# Side-chain preferences of a minibinder against an Erysipelothrix aquatica repeat protein

A tryptophan, set in a helix among isoleucines, a leucine and an arginine, marked the binding site on the target, a tetratricopeptide repeat protein from Erysipelothrix aquatica. The starting design was a helical minibinder of 63 residues. All structures and binding effects described here were predicted by computation, and none was measured.

Target sequence: MNHFETEISQTRQLLESRAYNQAHHFVSQLIVQNPYAAIPQNLLAVVLDAMGDSELALIHFRIAWILEPQSRVVNYNLSLLDSHFRTKKYALTPADCAVEHTLSSVRLEKHGNVSIIVPIHRSPSLFNR

Starting binder sequence: MVKISEEEEKRYIKEIKEEFKKYLEKHPSLKDDPKLAFIEFLKHMKSLSPGMLYVAYKIKKEL

Folding the sequences together gives this model.
Amino acid sequence: MNHFETEISQTRQLLESRAYNQAHHFVSQLIVQNPYAAIPQNLLAVVLDAMGDSELALIHFRIAWILEPQSRVVNYNLSLLDSHFRTKKYALTPADCAVEHTLSSVRLEKHGNVSIIVPIHRSPSLFNR
Amino acid sequence: MVKISEEEEKRYIKEIKEEFKKYLEKHPSLKDDPKLAFIEFLKHMKSLSPGMLYVAYKIKKEL
């Protein structure tokens, strides 16, 4: 099973070097090759947002969610997009699903058709009981 | 927490399926792969509320 580790690393490198057109082309080809995989859609959404097209980014985050509704990465990114805060550090991997310094971990909960991020402090049993 | 009523769900199913049918009429070559066709169709949805997104997922599962 291809987990896209190399492709994620390449996309991150292109984004870090601000080579947005190259990133867009690379991920677009990845989608053509893997049309049912959620990860390429999530990557394209992140690239589109970096290019300033947040409306189109949302479309591709949603496609990623429909392909893999239990993806921690995609649900995390969707929760950021719906927030009123402008700090948007979208995740490419589960390790990127960071929380603010006041939170020790984040747990995704499914509430009907929408997953939300639930903050978990380092004293977890009392907070999440 | 996002909840939709049974009535809202039925309405969203009808709306999305009608629009998907129109899309397939314009792109008849996609009828051979309805799952891919639906993914391509989603690129053209104007907006998807959380409730409509859930319904779109349910429709995709049927394909």
């Amino acid at each position: 099973m291809n987990h896209f580790e190399t492709e994620i690393s390449q996309t991150r490198q292109l984004l870090e070097s601000r080579a947005y057109n190259q990133a867009h082309h690379f991920v677009s080809q990845l989608i053509v090759q893997n049309p049912y995989a959620a990860i390429p859609q999530n990557l394209l959404a992140v690239v589109l947002d970096a290019m300033g097209d947040s409306e189109l980014a949302l479309i591709h985050f949603r496609i990623a969610w429909i392909l893999e509704p239990q993806s921690r990465v995609v649900n995390y990114n969707l929760s950021l997009l719906d927030s009123h805060f402008r700090t948007k550090k979208y995740a490419l991997t589960p390790a990127d699903c960071a929380v603010e310094h006041t939170l020790s971990s984040v747990r995704l909960e499914k509430h009907g058709n929408v997953s939300i991020i639930v903050p978990i402090h380092r004293s977890p049993s009392l907070f999440n009981r | 927490m996002v909840k939709i009523s049974e009535e809202e769900e039925k309405r969203y199913i009808k709306e999305i399926k009608e629009e998907f049918k129109k899309y397939l009429e314009k792109h008849p070559s996609l009828k051979d792969d309805p799952k891919l066709a639906f993914i391509e169709f989603l690129k053209h949805m104007k907006s998807l509320s959380p409730g409509m997104l859930y319904v779109a997922y349910k429709i995709k599962k049927e394909l």

In the starting model, the binder's second helix placed Lys35, Leu36 and Ile39 against target Tyr36, which also formed a hydrogen bond with binder Asp33. Binder Ile39 reached target Leu67 as well, Leu42 lay on target Ile63 and Ile66, and Lys43 on target His60. Binder Leu48, in the following loop, engaged target Arg62. From the third helix, Leu53, Tyr57 and Lys60 together covered target Arg62, Trp65, Ile66 and Pro69.

Each candidate was made from, and compared with, the best design so far, called the incumbent. Mutations always refer to the binder.

## The amino terminus and the start of the third helix

M1S, at the binder's amino terminus, was computed to be essentially neutral. Neither methionine nor serine held a steady contact with the target, which may explain the indifference, although the pose moved. The starting design remained the incumbent.

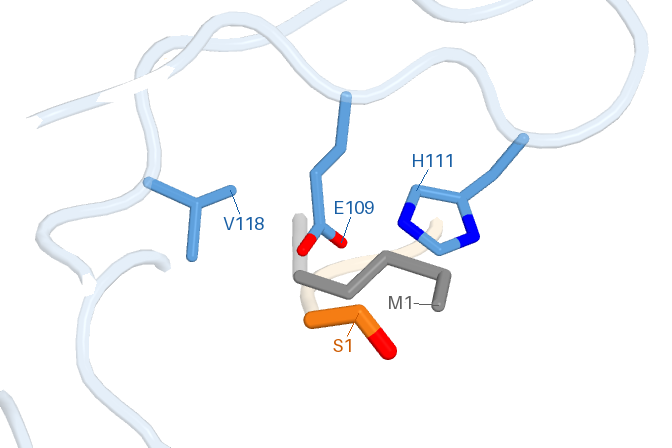
M1S near target Glu109, His111 and Val118, with the old binder overlaid on the new pose, the old side chain gray, the new one orange and target residues blue. In every panel, a dashed line is a polar contact in that particular model; a bond that most other predictions lack is treated as absent in the text.

P50L, early in the third helix, was expected to reduce affinity. The proline had no lasting target contact, whereas leucine met target Ile117 in a shifted pose. Proline often suits the first turn of a helix, so its value may have been structural.

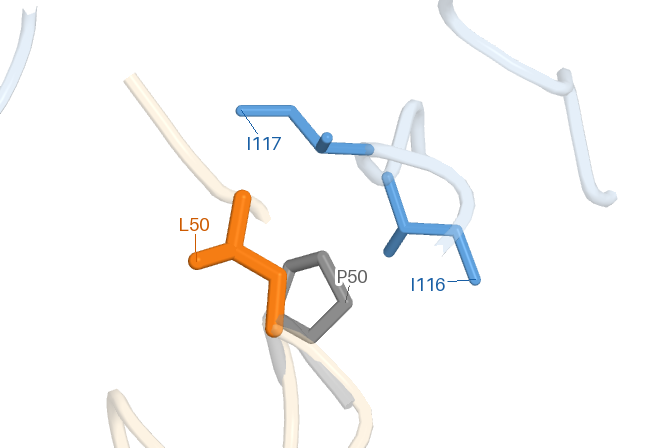
P50L with target Ile116 and Ile117, the old binder overlaid on the new pose.

At the next position, G51N was computed to be unfavorable. Neither residue touched the target consistently, so the contacts offered no explanation.

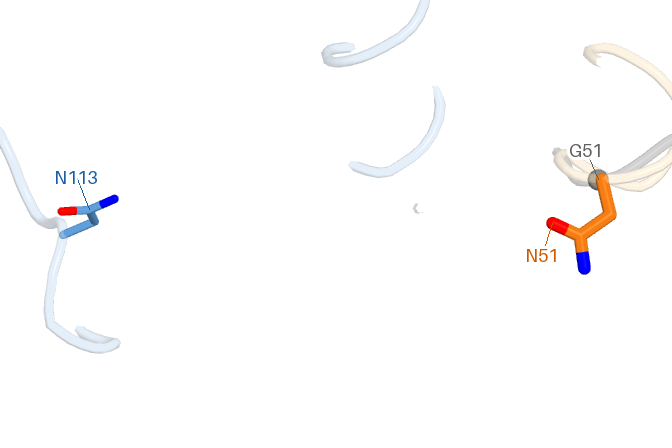
G51N and target Asn113.

The candidate P50E was also expected to reduce affinity. The binder shifted, and the glutamate only grazed target Arg122, Pro124, Phe127 and Asn128. A charged replacement thus did not make up for the proline either.

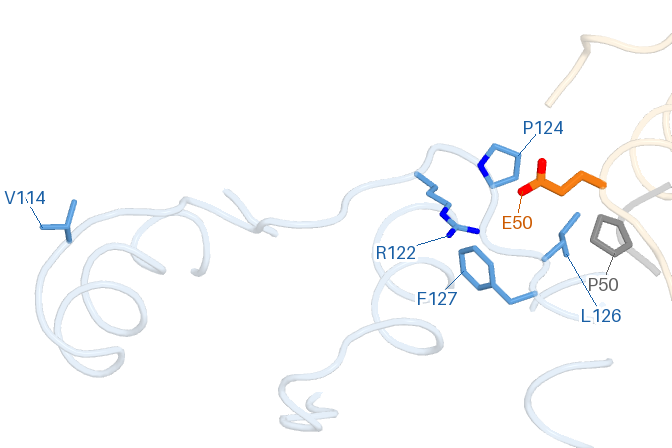
P50E with target Arg122, Pro124 and Phe127.

## The hydrophobic patch and its margins

L53Y, in the third helix, was computed to be strongly unfavorable. Leucine had rested against target Arg62, Trp65 and Ile66, but with tyrosine no reliable binding mode was found. The larger, rigid ring and its hydroxyl probably did not fit among these side chains.

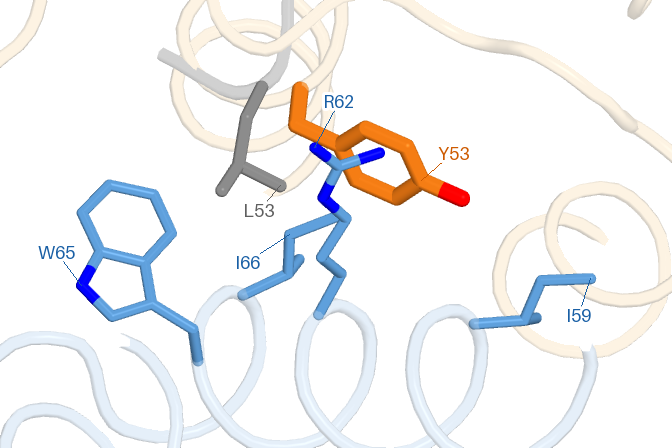
L53Y with target Ile59, Arg62, Trp65 and Ile66.

In the second helix, L42F was expected to reduce affinity sharply. The leucine had nestled against target Ile63 and Ile66, and the candidate could not be placed with confidence. Since phenylalanine is also hydrophobic, size or shape was the likely obstacle.

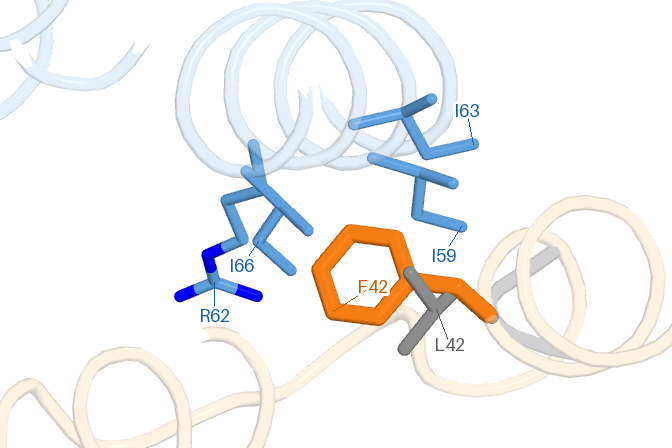
L42F, overlaid on the earlier design's pose, with target Ile59, Arg62, Ile63 and Ile66.

Together, I39T and L53R were computed to be highly unfavorable, and the complex became uncertain. Threonine put a smaller, polar group where isoleucine had met target Tyr36 and Leu67. Arginine brought positive charge to a position touching target Arg62, Trp65 and Ile66. Either change could have been responsible.

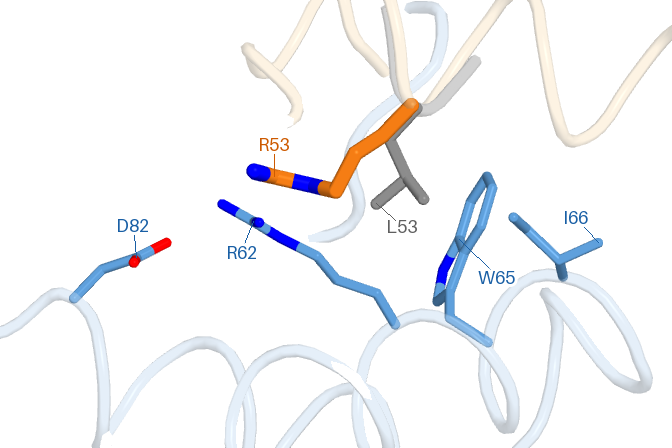
L53R, overlaid on the earlier design's pose, with target Arg62, Trp65, Ile66 and Asp82.

## The loops and their neighboring helices

The loop mutations D33M and L48E were jointly expected to reduce affinity greatly, and no dependable pose emerged. Methionine could not reproduce the aspartate's hydrogen bond to target Tyr36. Glutamate might seem a natural partner for target Arg62, but it replaced a leucine that had offered the arginine a nonpolar surface. The two effects could not be separated.

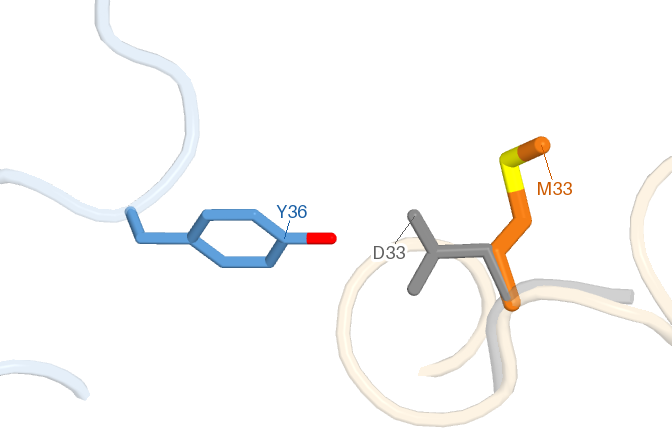
D33M, overlaid on the earlier design's pose, with target Tyr36.

L48M alone was computed to be favorable, and this candidate became the incumbent. Like leucine, methionine lay against target Arg62 and made a backbone hydrogen bond to it. With the contacts unchanged in kind, a plausible inference was that the flexible, unbranched chain fitted the arginine's aliphatic stem more closely.

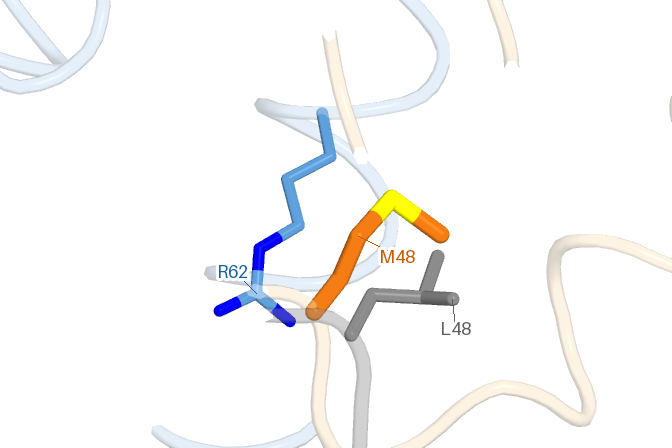
L48M and target Arg62.

A candidate combining Y54H and A56E in the third helix was computed to be very unfavorable. In the incumbent, Tyr54 leaned on target His111 and Ala56 just brushed target Ile66, whereas the candidate had no trustworthy placement. Shrinking the aromatic ring or bringing a charge next to the isoleucine might each have contributed.

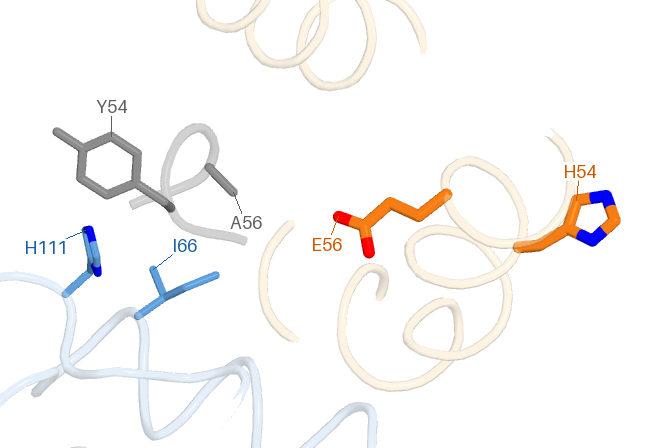
Y54H and A56E, overlaid on the earlier design's pose, with target Ile66 and His111.

K43P was expected to reduce affinity severely. The lysine had lain along target His60, and with proline the binding mode was unresolved. Besides removing that long side chain, proline probably distorted the second helix next to Leu42.

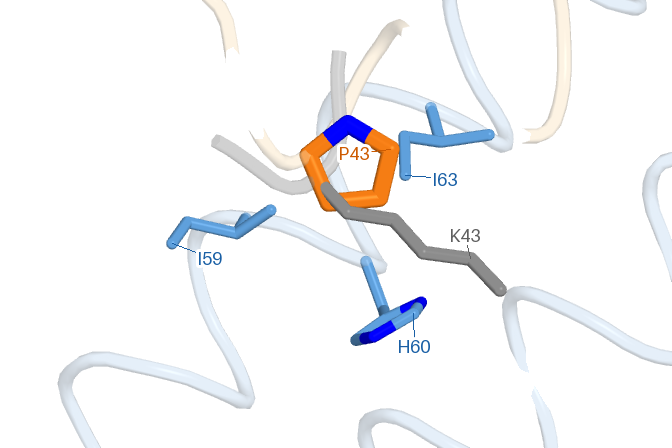
K43P with target Ile59, His60 and Ile63.

The pairing of K22R and S47E was expected to enhance affinity, and both mutations joined L48M in the incumbent. Position 22, in the first helix, had no steady target contact with either residue. Loop position 47 only skimmed target Arg62, before and after. Attraction between glutamate and that arginine was conceivable, but no salt bridge was seen and neither mutation was tested alone.

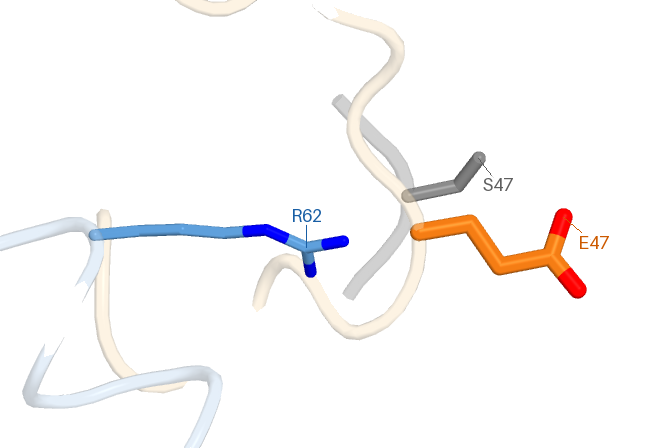
S47E and target Arg62.

## The helices facing Arg62, Ile63 and Ile66

I39V with M52E was computed to be markedly unfavorable. Isoleucine had pressed against target Leu67, while the shorter valine made only glancing contact with it and with target Pro35, Gln41 and Ile63. Position 52 stayed off the target. In the altered pose, binder Tyr54 and Tyr57 reached target Ile116, but Met48 lost its backbone hydrogen bond to target Arg62. How much each mutation contributed was unclear.

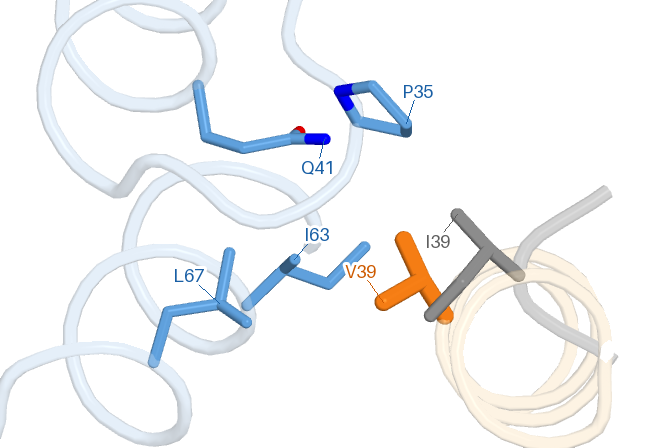
I39V with target Pro35, Gln41, Ile63 and Leu67.

For L42D, the computed effect was strongly unfavorable, with no credible pose. A short, charged side chain facing target Ile63 and Ile66 would presumably have given up both the leucine's packing and its own hydration.

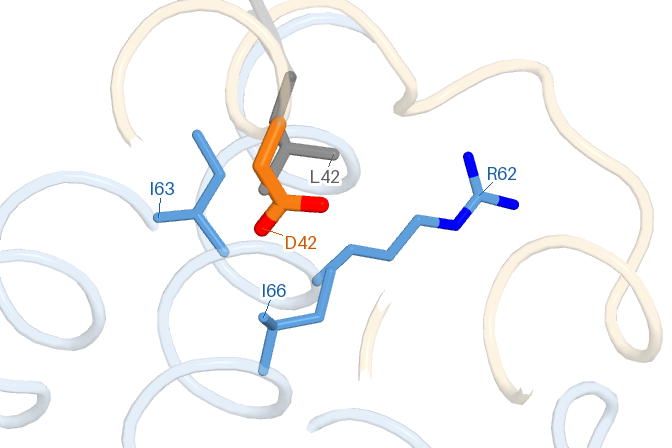
L42D, overlaid on the earlier design's pose, with target Arg62, Ile63 and Ile66.

P50L, now made on the incumbent carrying K22R, S47E and L48M, was expected to reduce affinity greatly. The leucine found target Phe127, a contact that proline lacked, but the backbone hydrogen bond from binder Met48 to target Arg62 disappeared. This suggested that Pro50 helped position the preceding loop.

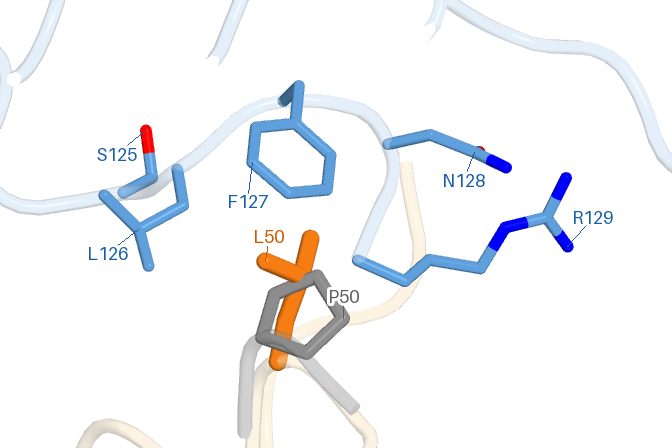
P50L with target Leu126, Phe127 and Asn128.

The conservative mutation L42I was computed to be unfavorable. Isoleucine still touched target Ile63 and Ile66, but the pose changed. Binder Ile39 gained contact with target Ile63, Lys43 moved from target His60 to Ile59 and Ile63, and a backbone hydrogen bond between binder Lys46 and target Arg62 was lost. Alongside the phenylalanine and aspartate results, this implied a need for leucine's shape as well as its hydrophobicity.

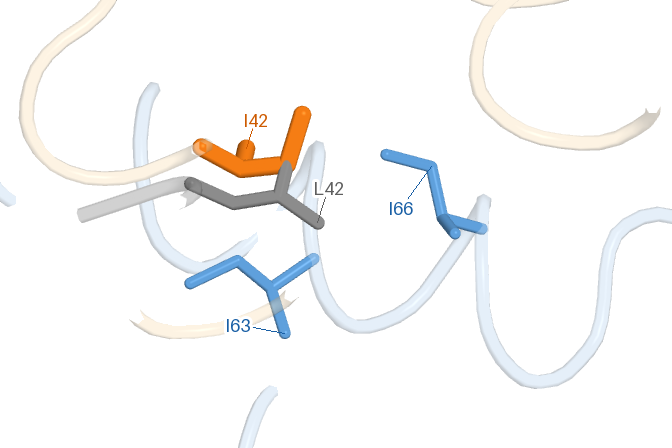
L42I with target Ile63 and Ile66.

A large reduction in affinity was expected for M48S. Serine kept neither the methionine's packing on target Arg62 nor its backbone hydrogen bond. As the binder moved, its Leu36 met target Pro35, but Lys43 left target His60 and Lys46 lost its bond to target Arg62. A long nonpolar side chain therefore appeared to hold the loop where its backbone could reach the arginine.

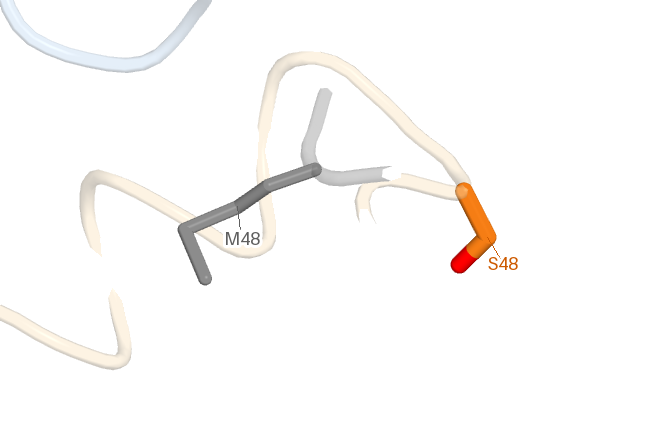
M48S, with the old binder overlaid on the new pose and no target residue near enough to be drawn.

The combination of K43V and P50K was computed to be highly unfavorable. Valine made only faint contact with target Ile59, His60 and Ile63, in place of lysine's packing on His60. In the displaced pose, the new Lys50 formed a salt bridge with target Asp82 and binder Leu36 reached target Pro35, but binder Lys46 lost its backbone bond to target Arg62. The salt bridge did not offset the losses, which could not be assigned to either mutation alone.

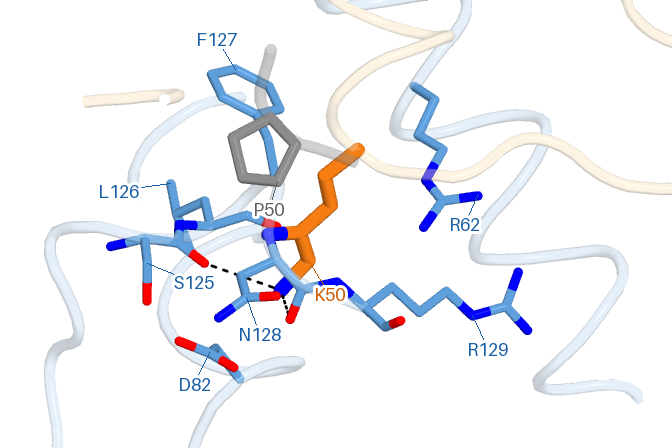
P50K with target Arg62, Asp82 and Phe127.

K60Y, late in the third helix, was expected to enhance affinity and was retained. Lysine had touched target Ile66, whereas tyrosine covered both Ile66 and Leu67. Its ring probably suited this nonpolar surface better than a flexible chain with a charged tip.

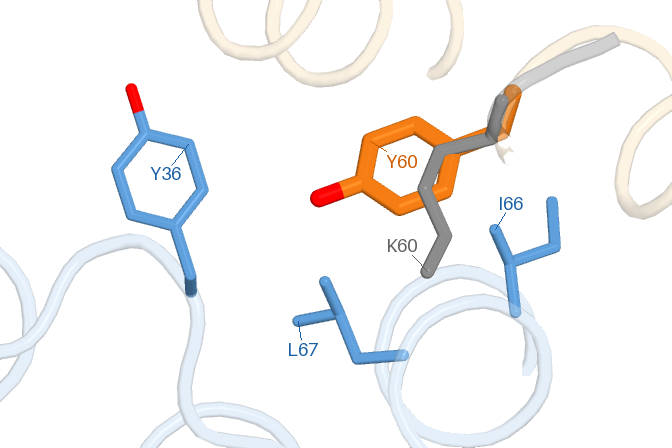
K60Y with target Tyr36, Ile66 and Leu67.

## The whole interface

The best design carried K22R, S47E, L48M and K60Y. It was computed to be far more favorable than the starting design, and its interface was predicted with confidence.

Final binder sequence: MVKISEEEEKRYIKEIKEEFKRYLEKHPSLKDDPKLAFIEFLKHMKEMSPGMLYVAYKIYKEL

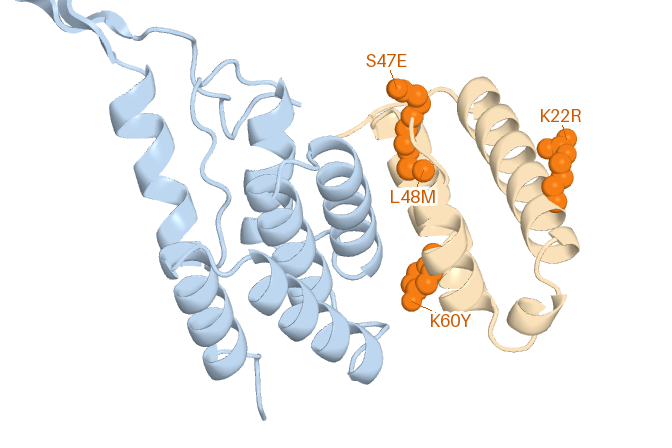
The final complex, with the target pale blue, the binder pale orange and the side chains that differ from the start shown as orange spheres.

The predictions favored close nonpolar packing over target Ile63, Trp65, Ile66 and Leu67. Leucine was preferred at binder positions 42 and 53, and tyrosine over lysine at position 60. Ile39 and Tyr57 completed this surface, with Asp33 and Leu36 at target Tyr36 and Lys43 at target His60, although these positions were less fully tested or not varied.

At target Arg62, the models favored methionine at binder position 48, backbone hydrogen bonds from residues 46 and 48, and proline and glycine at positions 50 and 51. Glu47 was supported only in combination with Arg22. Binder Lys3 remained near target Arg129, a possible repulsion that went untested.

The changes to avoid, according to the predictions, were aromatic rings at binder positions 42 and 53, aspartate or isoleucine at 42, proline at 43 and a small polar residue at 48. New peripheral contacts from position 50, even a salt bridge, brought no predicted gain in any candidate that made them.